User: A leucine flanked by two aspartates marks one loop of my target, the protein component of ribonuclease P from Clostridiaceae. The binder is a nanobody, and both chains are numbered sequentially.

Target: MKETLRLRDKKVFGRIYKKGSSLANKYLVLFFMKNDLDVNRVGFIASKKVGKSTVRNRARRLMKESFRKFEIQLEKGYDIVIIARKNIVDVSGNDVDKAMKHALKKSKLLK

Starting binder: DVQLQASGGGSVQAGGSLRLSCVASQNFSPKAVMGWYRQVPGSQRERVALIDNGQTNYAGSVEGRFTISRDNAKNSIYLQMNNLKPEDSAVYYCRAYDHGSYWGQGTQVTVSS

Predicted structure:
Amino acid sequence: MKETLRLRDKKVFGRIYKKGSSLANKYLVLFFMKNDLDVNRVGFIASKKVGKSTVRNRARRLMKESFRKFEIQLEKGYDIVIIARKNIVDVSGNDVDKAMKHALKKSKLLK
Amino acid sequence: DVQLQASGGGSVQAGGSLRLSCVASQNFSPKAVMGWYRQVPGSQRERVALIDNGQTNYAGSVEGRFTISRDNAKNSIYLQMNNLKPEDSAVYYCRAYDHGSYWGQGTQVTVSS
């Protein structure tokens, strides 16, 4: 993701959870908040509710690969956290793409 | 209260190089986003490069030619500018972003044909 920075700082996640907006669907929860940068920052989270480490790593990878497909269509200047829901573990990348597009469009982050 | 001081600007012919430095007057968080912006008269400041926890981001017009780096021990960031073009001429500003923005005074870069 050349145009998007990765968020890894837990303090920034906490700020987004408290002050940002959220939207959920079957496979993921999207939190987002305007930042004062002209670039997007994105974090991908899979908790232990999703499964063991290999399952969590796959969930994060599915979300990262899906997000990358929409990156050039995104509004700029947002901090975004995307959280895998348990249901994501049994689905294909195509199902994740549909959920990602739905979340991004409903959040008005797609141009 | 926190001041950023940019230096290293100057005049150079096209194809040349310059290295900009920016020093903070006080310690800033190692997790702060740091960067370089530039402005020509009559235009908005535009992003040139950002550095965040080792990740870098470049404007497309400078990618491959400019390199941002950070030295936390010296509270400093740098911009190595190679293969400079006349369109790179601008006032360059450094920025620190944590809960808000801190901007340095600009340093002029002028690139002649």

Where do they meet?

Expert: The structures and outcomes here all come from prediction, not measurement. The starting binder covers the target's Asp36 to Val39 loop and touches its N-terminal stretch, including Arg6, Asp9 and Arg15.

User: Does swapping the binder's His99 to Leu raise, lower or preserve binding?

Expert: It raises predicted binding and is carried forward. His99, in CDR3, hydrogen-bonds to the target's Arg15. Leucine bonds to Arg15 through its backbone and packs against both it and Lys11, whose long carbon stems probably suit a greasy neighbor. The binder's Asp98 also gains a salt bridge to Lys11, though it now sits near the like-charged Asp9.

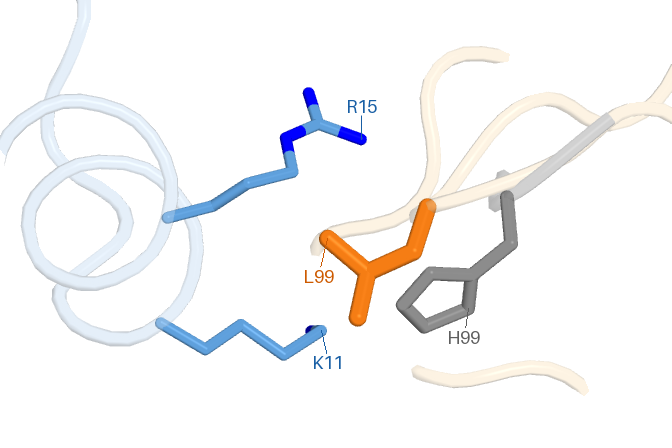
His99 to Leu beside Lys11 and Arg15, with the old side chain gray, the new one orange and target residues blue. Throughout, dashed lines are the polar contacts of just the one model drawn; the text goes by what most predictions agree on, which may be fewer bonds.

User: Does Asn53 to Leu gain or lose affinity against the best design so far?

Expert: Neither, in the predictions, so Asn53 stays. This CDR2 position goes from grazing the target's Arg8 to packing against it, but the binder's Tyr97 loses a hydrogen bond and Leu99 some packing, perhaps cancelling the benefit.

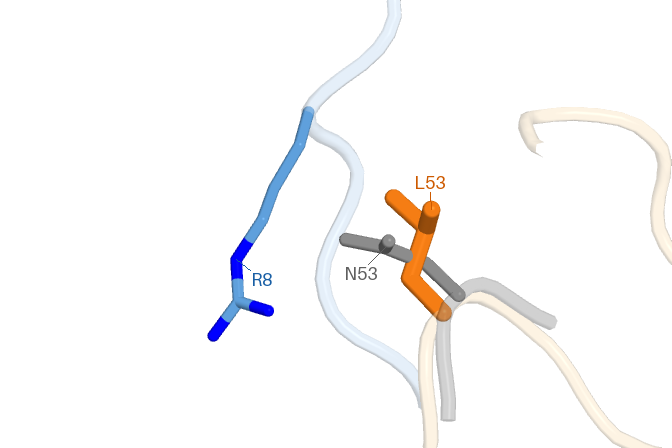
Asn53 to Leu near the target's Arg8.

User: Is Tyr97 to Glu worth pursuing?

Expert: No, it is predicted to bind far worse. This CDR3 tyrosine lies against the target's Asp36 and Leu37 and hydrogen-bonds to the Asp36 backbone. The glutamate variant has no reliable placement, plausibly because it trades a broad ring for a negative charge beside an acidic loop.

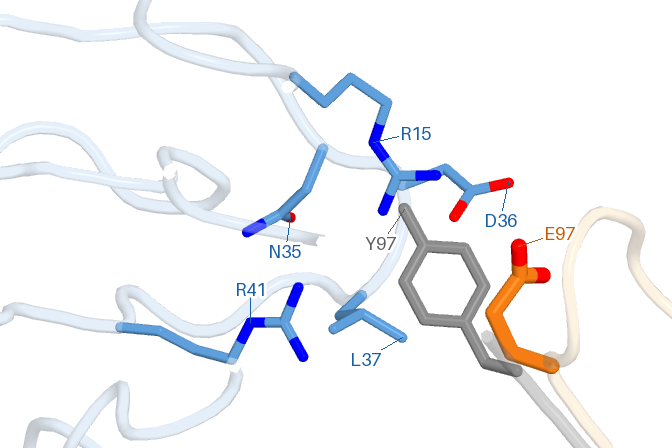
Tyr97 to Glu with the target's Asp36, Leu37 and Arg41.

User: Judge Ser101 to Gln: does binding drop?

Expert: Yes, predicted binding drops. Either CDR3 side chain only brushes the target's Asp36, but the binder's Arg95 loses its salt bridge to that aspartate. The longer glutamine may disturb its neighbors.

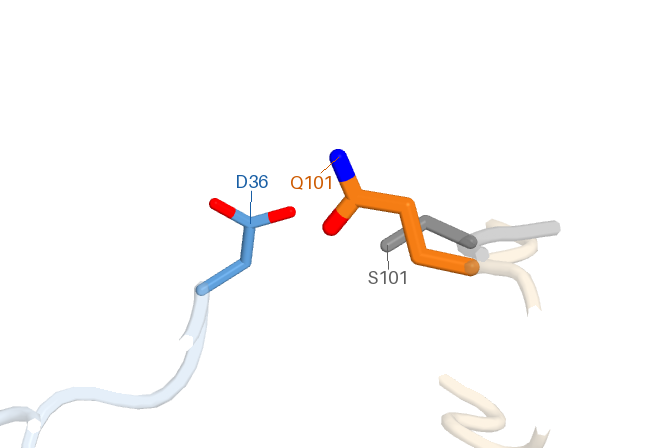
Ser101 to Gln near the target's Asp36.

User: True or false: Gln55 to Met strengthens binding.

Expert: False; modelled binding weakens. Gln55, in CDR2, rests on the target's Leu5 and Arg6 and hydrogen-bonds to the Arg6 backbone. Methionine keeps the packing but has no amide to make that bond, which is the likely cost.

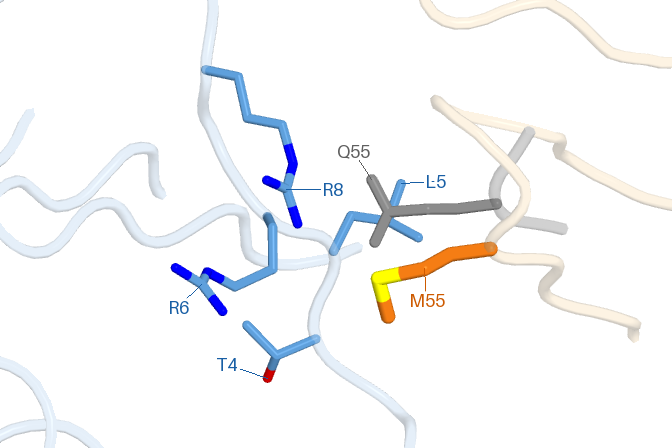
Gln55 to Met beside the target's Leu5 and Arg6.

User: With Gly54 to Asp and Asp98 to Tyr together, does the nanobody bind more tightly?

Expert: Yes, it is predicted to, and both swaps are kept. Position 54, in CDR2, has no lasting target contact either way. In CDR3, Tyr98 gives up the salt bridge to the target's Lys11 but replaces repulsion from Asp9 with packing and a hydrogen bond. The binder's Lys31 also forms a salt bridge to Asp9. That chemistry points toward the tyrosine, though this round cannot separate the swaps.

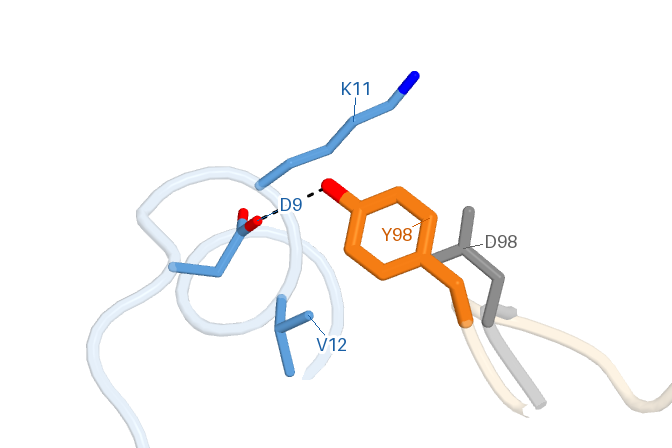
Asp98 to Tyr with the target's Asp9, Lys11 and Val12.

User: Does Val33 to Glu raise, lower or preserve binding?

Expert: It lowers predicted binding sharply. Val33, in CDR1, sits against the target's Leu37, and with glutamate no convincing complex emerges. Burying a charge against leucine is probably too costly.

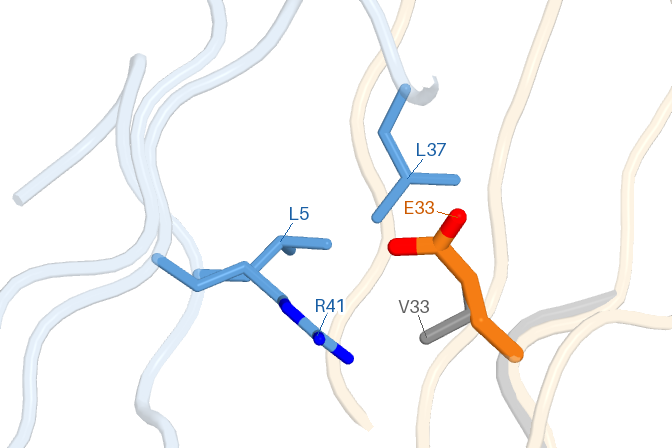
Val33 to Glu, laid onto the earlier design's pose, with the target's Leu5, Leu37 and Arg41.

User: Does Tyr98 to Met gain or lose affinity?

Expert: It loses computed affinity. Tyrosine's packing and hydrogen bond with the target's Asp9 disappear, leaving methionine just skimming Arg41, and the binder's Lys31 lets go of Asp9 too. This suggests the ring and hydroxyl contribute something beyond removing a negative charge.

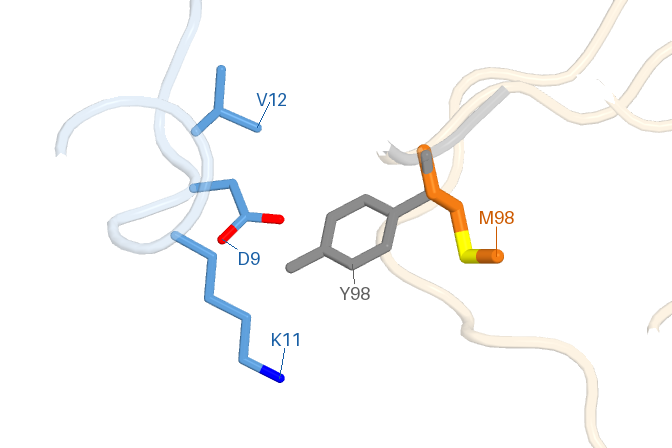
Tyr98 to Met near the target's Asp9, Lys11 and Val12.

User: Is Asp52 to Met worth pursuing?

Expert: Yes, it is predicted to bind better and joins the best design so far. Asp52, in CDR2, hardly reaches the target's Arg6, whereas methionine settles against Leu5, Leu7 and Arg41. The binder's Val33 now meets Arg41 too, although Lys31 loses its salt bridge. A flexible, nonpolar chain seems to fill a greasy patch that aspartate leaves unused.

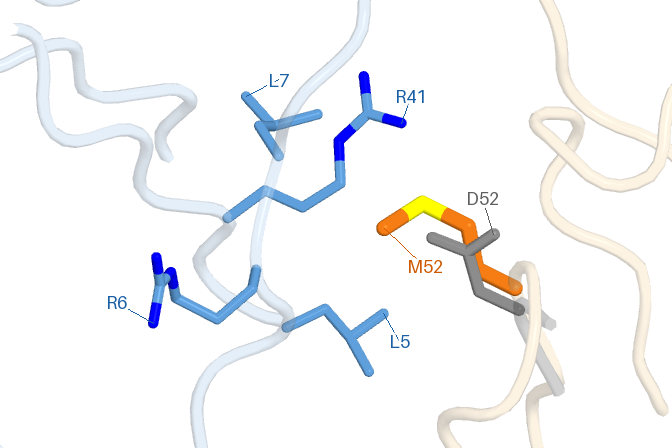
Asp52 to Met among the target's Leu5, Leu7 and Arg41.

User: Judge Leu50 to Ala: does binding drop?

Expert: Yes, it is expected to drop. Leu50, in CDR2, covers the target's Val39, which alanine is too short to reach. The binder's framework Arg47 also loses its hold on Val39 and its salt bridge to Asp38. New hydrogen bonds to the loop's backbone apparently fail to compensate.

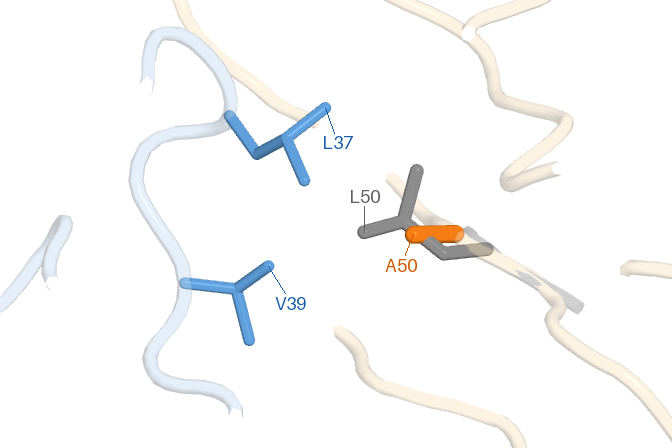
Leu50 to Ala near the target's Leu37 and Val39.

User: True or false: Met52 to Trp plus Tyr97 to Gln strengthens binding.

Expert: False; predicted binding is much weaker, with no dependable arrangement of the chains. Tryptophan may be too bulky where methionine meets the target's Leu5, Leu7 and Arg41, and glutamine lacks the ring that covers Asp36 and Leu37. Either or both could be responsible.

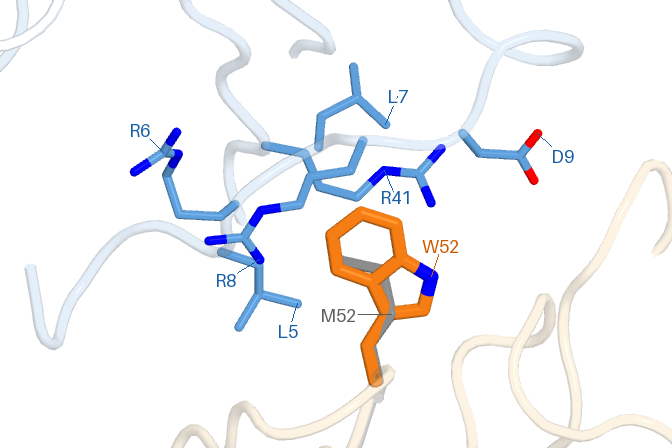
Met52 to Trp with the target's Leu5, Leu7 and Arg41.

User: Does combining Gln55 to Thr, Thr56 to Asn, Tyr98 to Leu and Leu99 to Gln give tighter binding?

Expert: No, modelled binding is far weaker. In CDR2, Thr55 retains the packing and the bond to the target's Arg6 backbone, and position 56 still only grazes Leu5. In CDR3, Leu98 loses Asp9 and Gln99 scarcely reaches Arg15. Those losses look the likelier cause, but no swap is isolated.

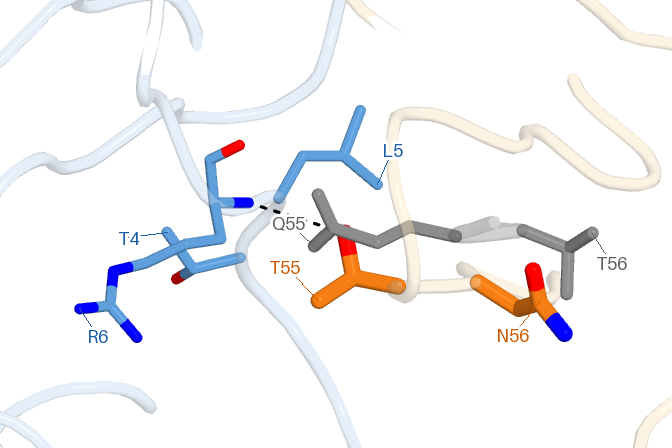
Gln55 to Thr and Thr56 to Asn beside the target's Thr4, Leu5 and Arg6.

User: Does Leu50 to Ala with Tyr97 to Phe raise, lower or preserve binding?

Expert: It lowers predicted binding. Alanine again loses the target's Val39, while phenylalanine stays on Leu37 but leaves Asp36. Since Leu50 to Ala does similar harm alone, phenylalanine cannot be blamed. The complex still takes shape, hinting that the ring at 97 matters more than its hydroxyl.

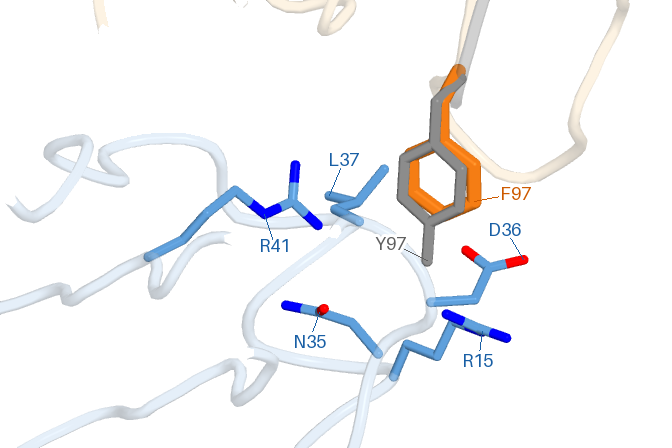
Tyr97 to Phe with the target's Asp36, Leu37 and Arg41.

User: Does Lys31 to Ser gain or lose affinity?

Expert: Computed affinity barely moves, so the swap is set aside. Both CDR1 side chains lie against the target's Asp9; serine adds a hydrogen bond to it, and the binder's Tyr98 picks up Val12. A positive charge appears unnecessary here.

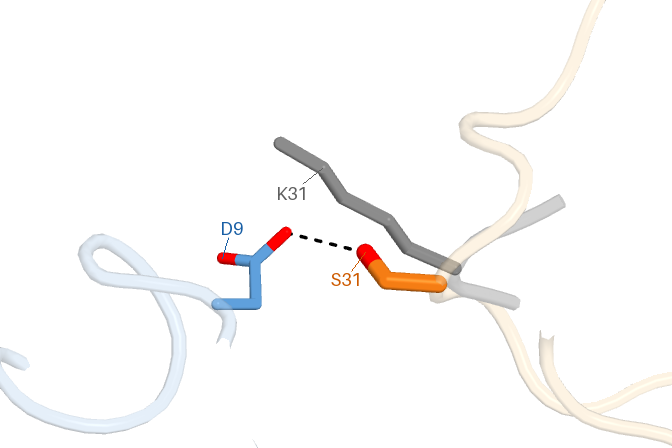
Lys31 to Ser beside the target's Asp9.

User: Is Gln55 to Tyr worth pursuing?

Expert: No, it is predicted to bind much worse. Tyrosine stays against the target's Arg6 and hydrogen-bonds to Arg8, but abandons Leu5 and the Arg6 backbone bond. The binder's Met52 also slips off Leu7, and Val33 off Arg41, so the large ring may unsettle the surrounding fit.

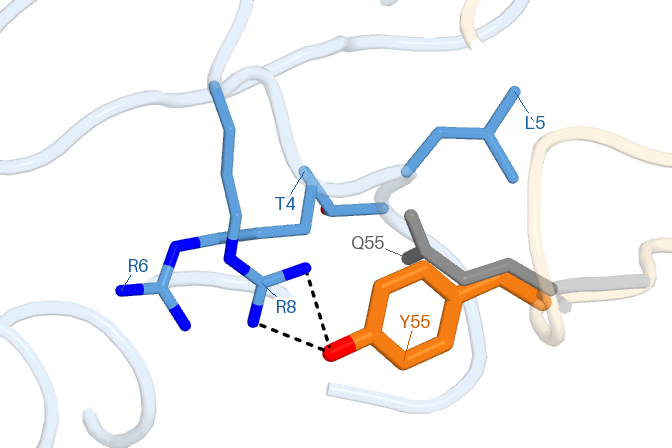
Gln55 to Tyr with the target's Leu5, Arg6 and Arg8.

User: Judge Ser29 to Pro: does binding drop?

Expert: No, it holds steady in the predictions, and Ser29 stays. Neither residue at this CDR1 position keeps contact with the target. The binder's Lys31 regains its salt bridge to Asp9 while Met52 loses Leu7, with no evident net effect.

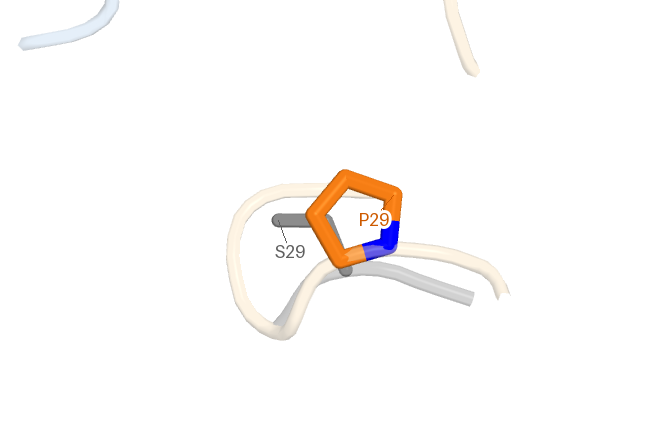
Ser29 to Pro, with no target residue close enough to draw.

User: True or false: Ser101 to Thr strengthens binding.

Expert: False; predicted binding is essentially unchanged, so serine remains. Threonine gives up only a faint touch on the target's Asp36. Set beside the glutamine result, this suggests the position prefers short side chains.

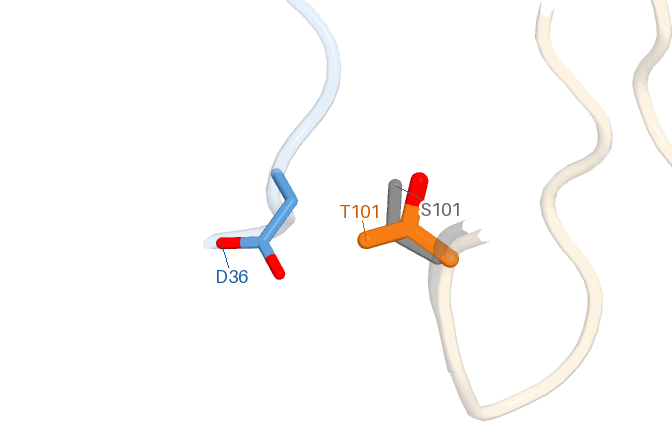
Ser101 to Thr near the target's Asp36.

User: Do Ser29 to Pro, Lys31 to Ser, Arg95 to Leu and Leu99 to Phe together give tighter binding?

Expert: Yes, predicted binding is tighter, and all are kept. Pro29 stays clear of the target, and Ser31 hydrogen-bonds to its Asp9. In CDR3, Phe99 spreads across the target's Lys11, Val12 and Arg15. Leu95 surrenders arginine's salt bridge and other contacts with Asp36 and just brushes Leu37, but the loop gains hydrogen bonds from the binder's Ser101 and framework Tyr37. The CDR1 swaps are neutral alone, which points toward the CDR3 pair without singling out either.

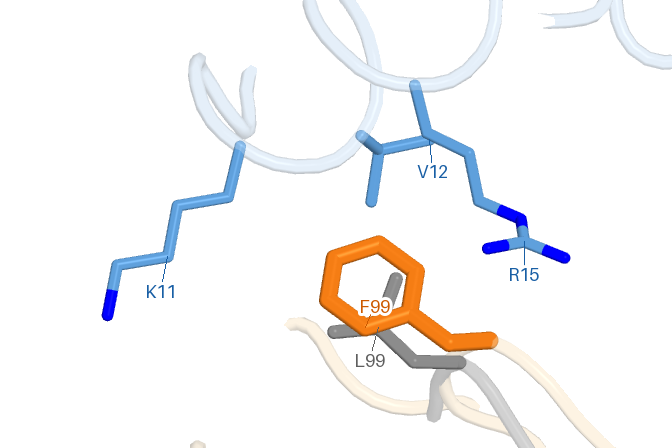
Leu99 to Phe against the target's Lys11, Val12 and Arg15.

User: Which design comes out best overall?

Expert: That one, which is predicted to bind far better than the start, with a confidently modelled interface. It carries Pro29, Ser31, Met52, Asp54, Leu95, Tyr98 and Phe99.

Final binder: DVQLQASGGGSVQAGGSLRLSCVASQNFPPSAVMGWYRQVPGSQRERVALIMNDQTNYAGSVEGRFTISRDNAKNSIYLQMNNLKPEDSAVYYCLAYYFGSYWGQGTQVTVSS

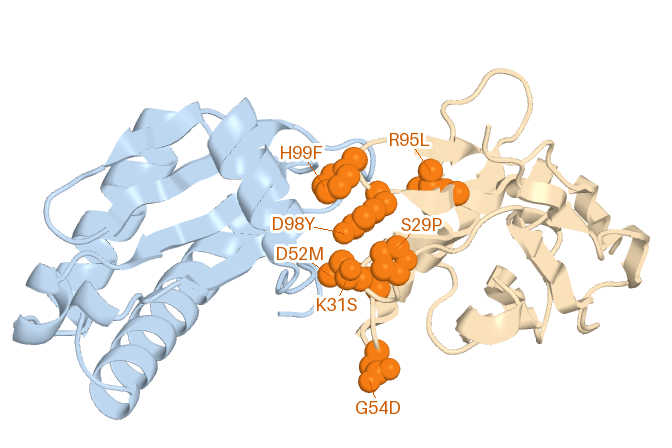
The final complex, with the target pale blue, the binder pale orange and side chains that differ from the start as orange spheres.

User: What does this target want from a binder?

Expert: The predictions favor nonpolar cover for its Asp36 to Val39 loop: an aromatic ring at binder position 97 and valine at 33 against Leu37, and leucine at 50 on Val39. They favor flexible methionine at 52 against the target's Leu5, Leu7 and Arg41, with glutamine at 55 bonding to the Arg6 backbone. Tyrosine at 98 suits the target's Asp9, alongside serine or lysine at 31, while leucine or phenylalanine at 99 suits the stems of Lys11 and Arg15.

They disfavor glutamate at binder positions 33 and 97, alanine at 50, methionine or tyrosine at 55, methionine at 98 and glutamine at 101. Although the target is rich in lysine and arginine, the modelled gains come with close packing and hydrogen bonds more than with added salt bridges.